A loop proline, set between an aspartate and an arginine, marked the site addressed here on the BLUF domain protein of Spirosoma pollinicola. The binder was a nanobody of 115 residues, altered in successive steps that each began from the best design so far, the current lead. All structures and changes in binding described here were predicted by computation, and none was measured.

Target sequence: MAHCIVYFSTSVRLFDQEDILNILQQSHQHNAQAGITGILLYMHGHIIQVVEGEQQAVVALFKRIEMDPRHKNVACVLNQSIAERLFAQWRMGYETLTTQQFGQIRTMIDVDQRLEIPAEENEPAILKTLKAFYKINHQG

Starting nanobody: QVQLVESGGGLVQAGGSLRLSCAASGFTVRNNDMYWYRQAPGKEREWVAAIKGKDGKPEYADSVKGRFTISRDNAKNTVYLQMNSLKPEDTAVYYCYVYHDDFYWGQGTQVTVSA

In silico complex, binder last:
């Protein structure tokens, strides 16, 4: 049993790959000590991040994320328990998205909202979609 | 302890110039990305400029590009914001920011640009 938060945000400037990797490195030690896993996806100023872990650790991390001035318009789109971690082997994976992939993920948020996903039963469609896009962009 | 202290703000006429300083202690500016933000009355704080710690590469918000220059003096552990061709719209409290194991802000320095 783990807790999961998925959020969208907008970076205050356009980040290149080095910027993102530096931001991830800055949080690496805290995430490792708190048992946080997940992925960060980026497309031309749009950030999508999944954070997983023990509930109090995930909630505390998200409060810090909301205070980070390097991004704005933070919108939490998932905040619930999950049966097991989806990204347990990724201390914080990183990938860029195409505009089409970003749109597909945005559509899955609408699907999850319409279906009123039960808290404890099924993997939300947005998480399945994010995991699939992340696997496609890795060497497999 | 990490501390940021801004200075150099003041009252200036439109078209004038000011140079802001951000004196850092508790870490070295050389290895940390440093940012300037500003907050005008009644508005949300907004990003103005950044300088990368690794290579000193500057970056600017569109509204200040060509008018403002961010720089640093690693020996003095200080970051600067040179503001030229100032406009009334630049009136704000200017803040220095760094992430160094936590979020750190300076106390801010007021810049007022009169018409």
């Amino acid at each position: 049993m783990a807790h999961c938060i998925v959020y969208f945000s907008t970076s205050v400037r356009l980040f290149d790959q080095e910027d993102i990797l530096n931001i991830l490195q800055q949080s690496h030690q805290h995430n490792a000590q708190a048992g946080i896993t997940g992925i960060l996806l980026y497309m031309h100023g749009h950030i999508i991040q999944v954070v997983e872990g023990e509930q109090q650790a995930v909630v505390a991390l998200f409060k810090r994320i909301e205070m980070d001035p390097r991004h704005k318009n933070v919108a939490c789109v998932l905040n619930q328990s999950i049966a097991e971690r989806l990204f347990a082997q990724w201390r914080m994976g990183y990938e860029t998205l195409t505009t089409q992939q970003f749109g597909q993920i945005r559509t899955m948020i609408d699907v999850d909202q319409r279906l009123e996903i039960p808290a404890e039963e099924n993997e939300p469609a947005i998480l399945k979609t994010l995991k699939a896009f992340y696997k496609i962009n890795h060497q497999g | 302890q990490v501390q940021l202290v801004e200075s150099g703000g003041g009252l200036v006429q439109a078209g004038g110039s000011l140079r802001l300083s951000c004196a850092a202690s508790g870490f070295t500016v050389r290895n940390n990305d440093m940012y300037w933000y500003r907050q005008a009355p009644g508005k949300e704080r907004e990003w103005v400029a950044a300088i990368k710690g690794k290579d000193g590469k500057p970056e600017y918000a569109d509204s200040v590009k060509g008018r403002f220059t961010i720089s640093r003096d690693n020996a003095k552990n200080t970051v600067y914001l040179q503001m030229n061709s100032l406009k009334p719209e630049d009136t704000a409290v200017y803040y220095c920011y760094v992430y160094h194991d936590d979020f750190y802000w300076g106390q801010g320095t007021q810049v007022t640009v009169s018409a």

Residues were numbered sequentially along each chain, without an antibody scheme. In the starting model the proline, Pro69, lay against Tyr37 and Trp105 of the binder's framework and Tyr97 of its third binding loop, CDR3. The binder's CDR2 faced an acidic patch formed by target Asp16, Glu18 and Asp19, while binder Tyr35, Trp47 and Glu59 gathered around target Arg13.

The first step put lysine in place of binder Tyr97, whose ring rested on target Pro69. In the prediction, the substitution appeared highly detrimental to binding, and the starting design remained the current lead. The variant could not be placed reliably on the target. A proline ring pairs well with a flat aromatic face, and a flexible, charged lysine probably supplied no equivalent surface while bringing positive charge near target Arg70.

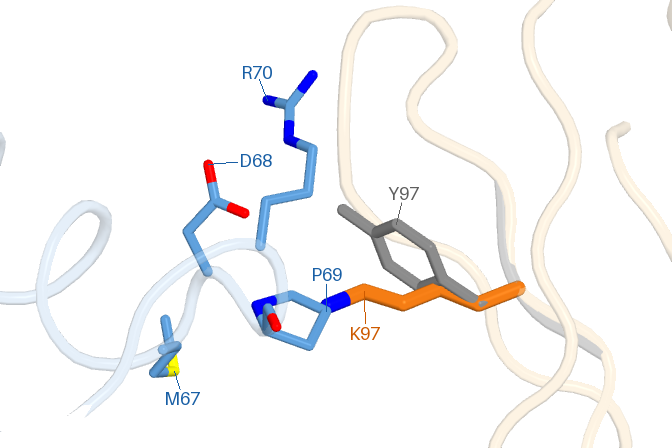
Lysine (orange) in place of binder Tyr97 (gray), laid onto the earlier design's pose, with target Met67, Asp68, Pro69 and Arg70 in blue. In every panel, a dashed line is a polar contact in that particular model; the text follows the consensus of the predictions, so the two can differ.

The second step combined histidine in place of Lys52 with leucine in place of Lys54, both in the binder's CDR2. Lys52 had formed salt bridges with target Asp16 and Asp19, and Lys54 with target Glu18. Following these substitutions, predicted binding was sharply reduced, and neither was kept. No dependable arrangement of the complex emerged. Withdrawing positive charge from the acidic patch was the likely cause, although the share of each substitution could not be separated.

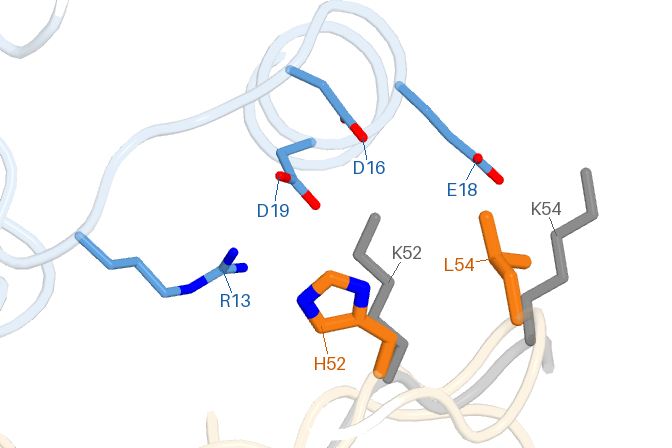
Histidine and leucine in place of binder Lys52 and Lys54, laid onto the earlier design's pose beside target Arg13, Asp16, Glu18 and Asp19.

The third step put glycine in place of binder Tyr35, a CDR1 residue that hydrogen-bonded to target Arg13 and leaned against target Arg70. This left the modelled hold on the target far looser than that of the current lead, so the tyrosine stayed. The variant's position on the target was uncertain. Having no side chain, glycine presumably left a gap beside these arginines, and it may also have made the binder's own backbone less rigid.

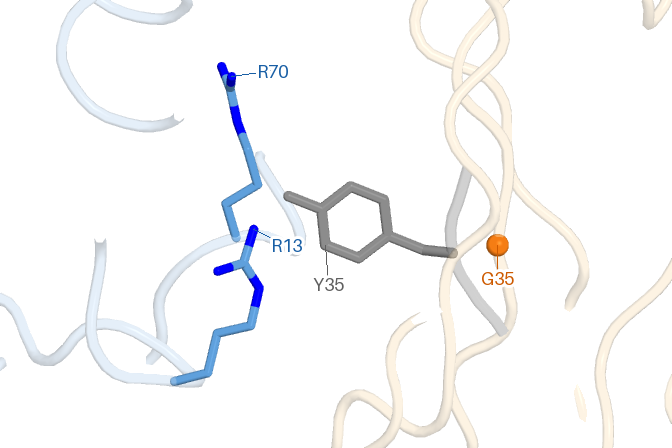
Glycine in place of binder Tyr35, with target Arg13 and Arg70.

The fourth step introduced threonine in place of binder Asn31, which had no lasting contact with the target, and arginine in place of binder Lys52, the partner of target Asp16 and Asp19. Together they made for a better predicted binder, which became the current lead. Thr31 likewise found no steady partner. Arg52 preserved the salt bridges, and binder Lys54 now also lay against target Glu18. The broad guanidinium group of arginine may have spanned the neighbouring carboxylates better than lysine did, but the gain could be assigned only to the pair.

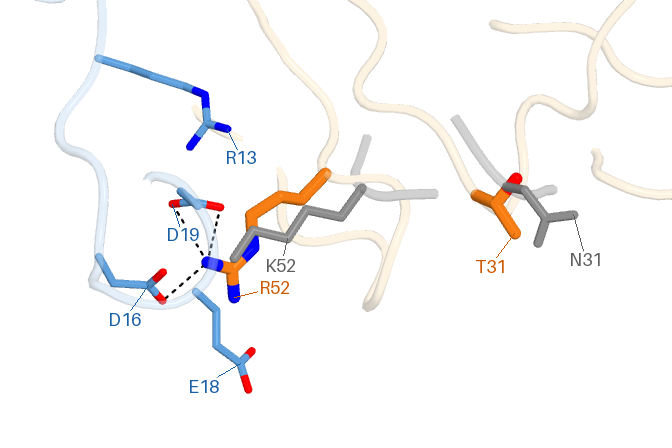
Arginine in place of binder Lys52 and threonine in place of Asn31, with target Arg13, Asp16, Glu18 and Asp19.

The fifth step put serine in place of binder Asp102, a CDR3 residue that formed a salt bridge with target Arg64. With this substitution, the complex was expected to be less stable, and the aspartate was retained. Ser102 made no persistent contact with the target. The missing charge pair may have mattered in this particular design, although the cost could also have come from an effect of serine itself on the loop.

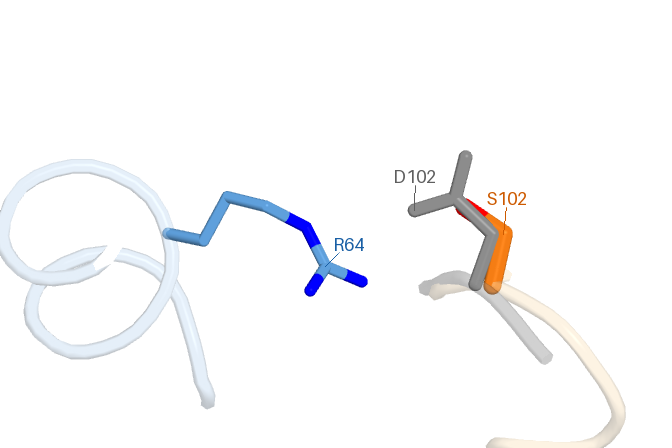
Serine in place of binder Asp102, with target Arg64.

The sixth step tested glutamine in place of binder Arg52, which paired with target Asp16 and Asp19. Computed binding deteriorated severely, and the current lead stood. The model gave no trustworthy placement for the variant. Glutamine can donate hydrogen bonds but carries no charge, so the result suggested that polarity alone was insufficient opposite these aspartates. The earlier variant carrying the mostly neutral histidine here was consistent with that reading.

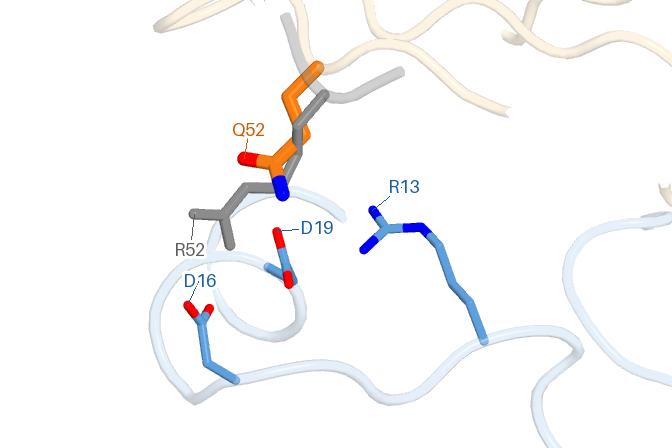
Glutamine in place of binder Arg52, with target Arg13, Asp16 and Asp19.

The seventh step put aspartate in place of binder Ala50, a CDR2 residue that only grazed target Arg13. In the model, the substitution appeared highly beneficial to binding, and it was carried forward. Asp50 formed a salt bridge with Arg13, which gave up a salt bridge to binder Asp33 and its hydrogen bond to binder Tyr35. Asp33 also ceased to sit near the like charge of target Asp19. Elsewhere, binder Arg52 settled against target Glu18, and binder Lys57 gained a salt bridge with target Asp16. The new carboxylate probably offered Arg13 a better-placed partner and helped CDR2 seat against the acidic patch.

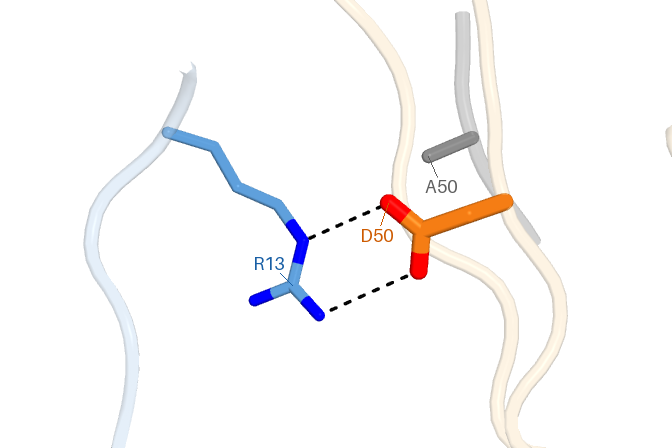
Aspartate in place of binder Ala50, with target Arg13.

The eighth step put tryptophan in place of binder Tyr97, which by then touched both Pro69 and Arg70 of the target. Following the substitution, predicted binding was enhanced, and the variant became the current lead. Trp97 lay against the same residues. Nearby, binder Tyr99 left target Arg70 and gained a hydrogen bond to the backbone of target Gln26. The larger indole ring probably covered the proline loop more fully, in keeping with the poor result for lysine at this position.

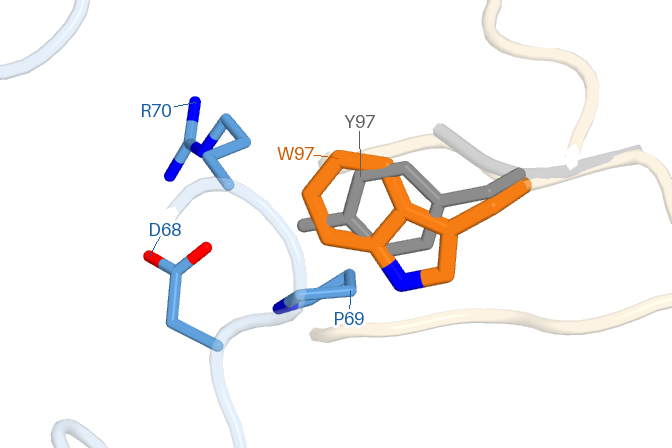
Tryptophan in place of binder Tyr97, with target Asp68, Pro69 and Arg70.

The ninth step combined histidine in place of Asp101 with tyrosine in place of Phe103, both in the binder's CDR3. Asp101 had only brushed target Arg64, whereas Phe103 lay across target Arg64, Met67 and Asp68. The pair left the predicted hold on the target about as it was and was not adopted. His101 had no steady contact. Tyr103 stayed against Met67 and Asp68 and hydrogen-bonded to Asp68 and the backbone of Arg64. These bonds may merely have replaced bonds to water, though opposing effects of the two substitutions could not be excluded.

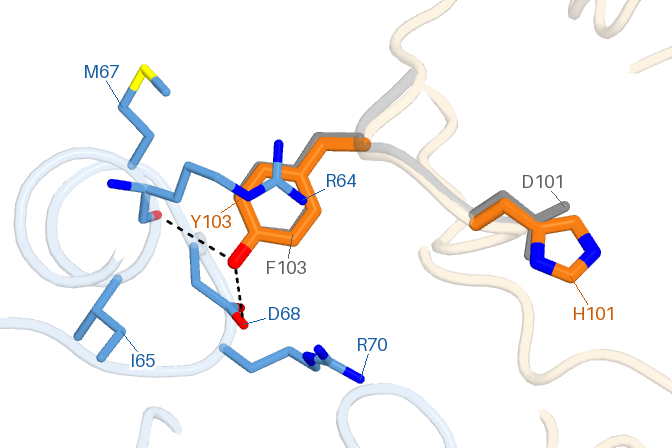
Tyrosine in place of binder Phe103 and histidine in place of Asp101, with target Arg64, Ile65, Met67, Asp68 and Arg70.

The tenth step put glutamate in place of binder Asp33, a CDR1 residue in marginal contact with target Asn22. This made for an essentially unchanged binder in the prediction, and the current lead was kept. The longer side chain formed a salt bridge with target Arg13 but also approached the negative charge of target Asp19, and binder Lys54 lost its salt bridge with target Glu18. The gain and the penalties plausibly cancelled.

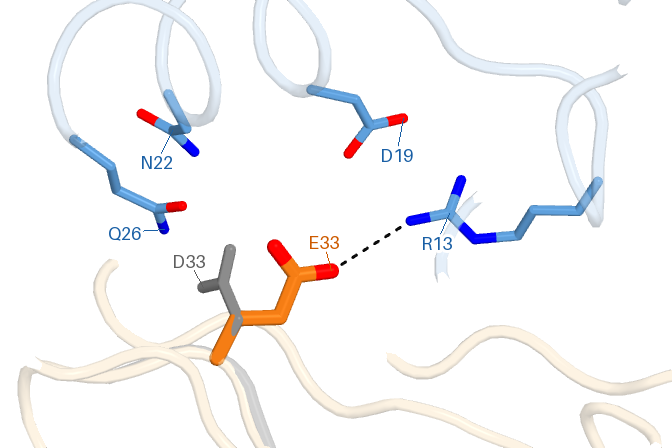
Glutamate in place of binder Asp33, with target Arg13, Asp19, Asn22 and Gln26.

The eleventh step introduced tyrosine in place of binder Trp97, which covered target Pro69 and Arg70, and asparagine in place of binder Asp101, which lightly touched target Arg64. With both substitutions, the complex was expected to be less stable, and the variant was set aside. Tyr97 contacted only Pro69, while Asn101 remained at the fringe of Arg64. Binder Tyr99 returned to target Arg70 and lost its hydrogen bond to target Gln26. The smaller ring was the likelier cause, since the eighth step had isolated the reverse exchange, but Asn101 may have contributed.

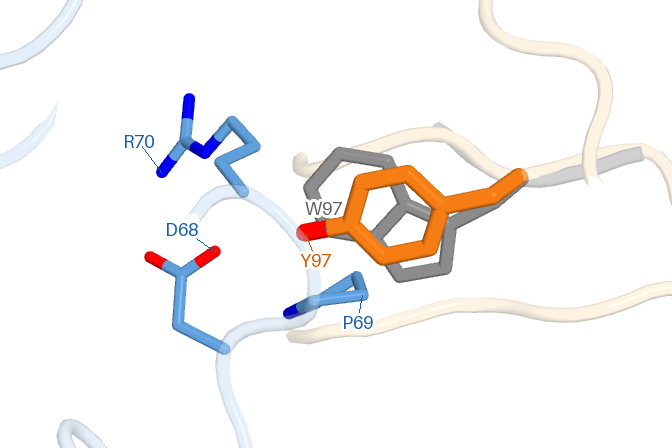
Tyrosine in place of binder Trp97, with target Asp68, Pro69 and Arg70.

The twelfth step put isoleucine in place of binder Tyr99, which rested on target Gln26 and hydrogen-bonded to its backbone. Computed binding remained comparable, and the current lead did not change. Ile99 still touched Gln26, without the hydrogen bond. Target Glu18 lost both a salt bridge to binder Arg52 and an unfavorable approach to binder Asp55. The hydrogen bond thus seemed dispensable, which suggested that it had not been the main source of the benefit from Trp97.

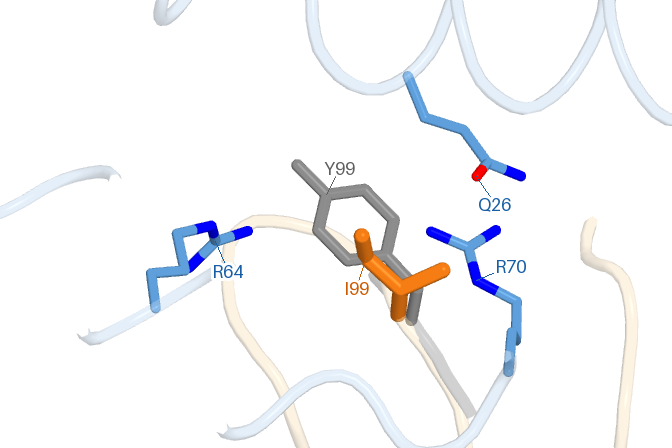
Isoleucine in place of binder Tyr99, with target Gln26, Arg64 and Arg70.

The thirteenth step tested glutamine in place of binder Phe103, the ring lying over target Arg64, Met67 and Asp68. The substitution appeared inconsequential for predicted binding and was not carried forward. Gln103 touched Asp68 and hydrogen-bonded to the backbone of Arg64. Binder Trp97 extended its contact to target Asp68, while binder Tyr99 lost its bond to target Gln26. An aromatic ring was apparently not required at position 103, perhaps because the new contacts compensated for it.

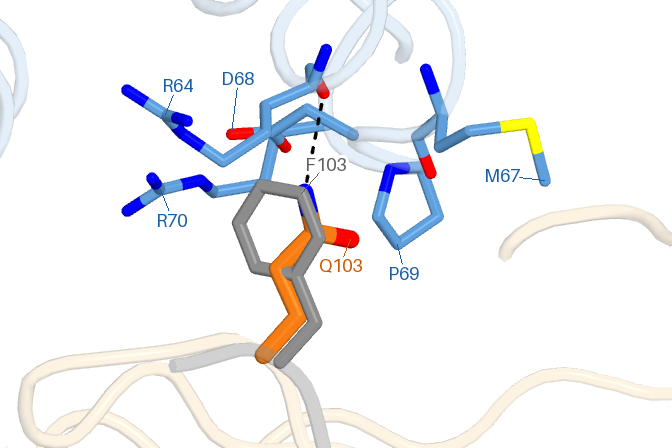
Glutamine in place of binder Phe103, with target Arg64, Met67, Asp68, Pro69 and Arg70.

The fourteenth step put asparagine in place of binder Asp33, which scarcely reached target Asn22. Following the substitution, modelled binding was essentially unaltered, and the aspartate stayed. Asn33 hydrogen-bonded to Asn22, and target Glu18 again lost its salt bridge to binder Arg52 along with its proximity to binder Asp55. Taken with the glutamate variant, this suggested that neither the charge nor the exact length of this side chain mattered much.

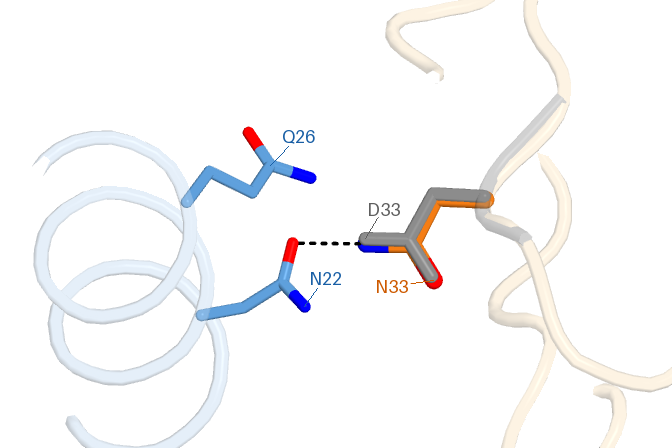
Asparagine in place of binder Asp33, with target Asn22 and Gln26.

The fifteenth step put glycine in place of binder Asp102, the salt-bridge partner of target Arg64. This left the computed hold on the target much as it was, and the current lead was retained. Gly102 had no lasting contact, so the salt bridge seemed unnecessary in this design. The contacts did not explain why serine had been costly and glycine was not. Glycine may have suited the loop better, or the interface containing Asp50 and Trp97 may have depended less on this position.

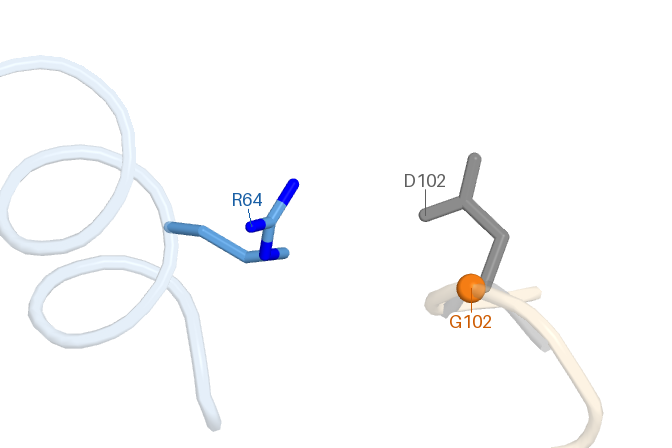
Glycine in place of binder Asp102, with target Arg64.

The sixteenth step put arginine in place of binder Lys54, which paired with target Glu18. Predicted binding remained comparable, and the lysine was kept. Arg54 maintained the salt bridge and also lay against the glutamate. Either positive side chain apparently served, with the added contact contributing little.

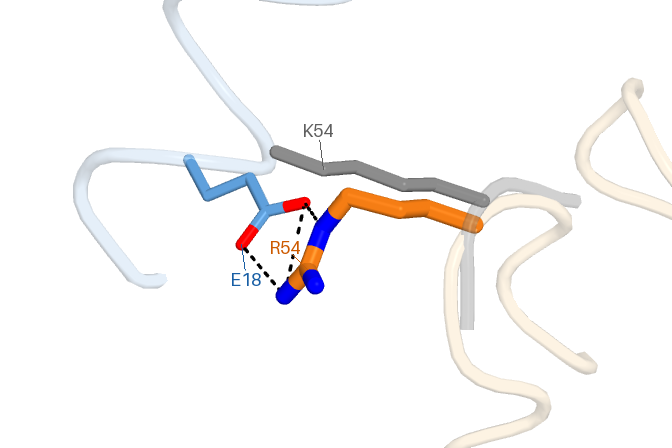
Arginine in place of binder Lys54, with target Glu18.

The best design overall was the one reached in the eighth step, with threonine in place of Asn31, aspartate in place of Ala50, arginine in place of Lys52 and tryptophan in place of Tyr97. It was predicted to bind far better than the starting nanobody, and its interface was modelled with confidence.

Final nanobody: QVQLVESGGGLVQAGGSLRLSCAASGFTVRTNDMYWYRQAPGKEREWVADIRGKDGKPEYADSVKGRFTISRDNAKNTVYLQMNSLKPEDTAVYYCWVYHDDFYWGQGTQVTVSA

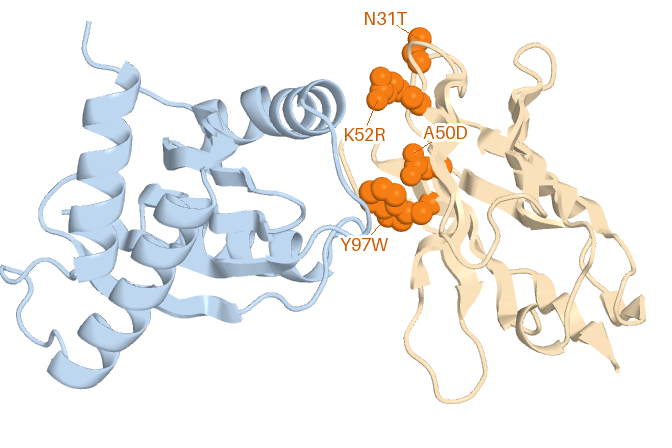
The whole final complex, with the target in pale blue, the binder in pale orange and the side chains that differ from the start as orange spheres.

Taken together, the predictions favored a binder that covered the target's proline loop with aromatic surface and matched the charged regions of the site with opposite charges. Over target Pro69 and Arg70, they favored a large ring at binder position 97, tryptophan above tyrosine, and the retention of binder Tyr35. Opposite target Arg13, they strongly favored aspartate over alanine at binder position 50. Opposite target Asp16, Glu18 and Asp19, they favored a positive side chain at binder position 52, arginine in the best design, while lysine and arginine served equally at position 54. The binder's framework residues Tyr37, Trp47 and Trp105 also lined the interface but were never varied.

Binder positions 33, 99 and 103 tolerated the alternatives tried, and extra hydrogen bonds at 33 and 103 brought no predicted gain. At position 102, aspartate was the cautious choice, since glycine was tolerated but serine had lowered predicted binding in an earlier design. The changes that the predictions most clearly disfavored were lysine against the target's proline, glycine in place of binder Tyr35, and removal of positive charge from the binder residues facing the acidic patch.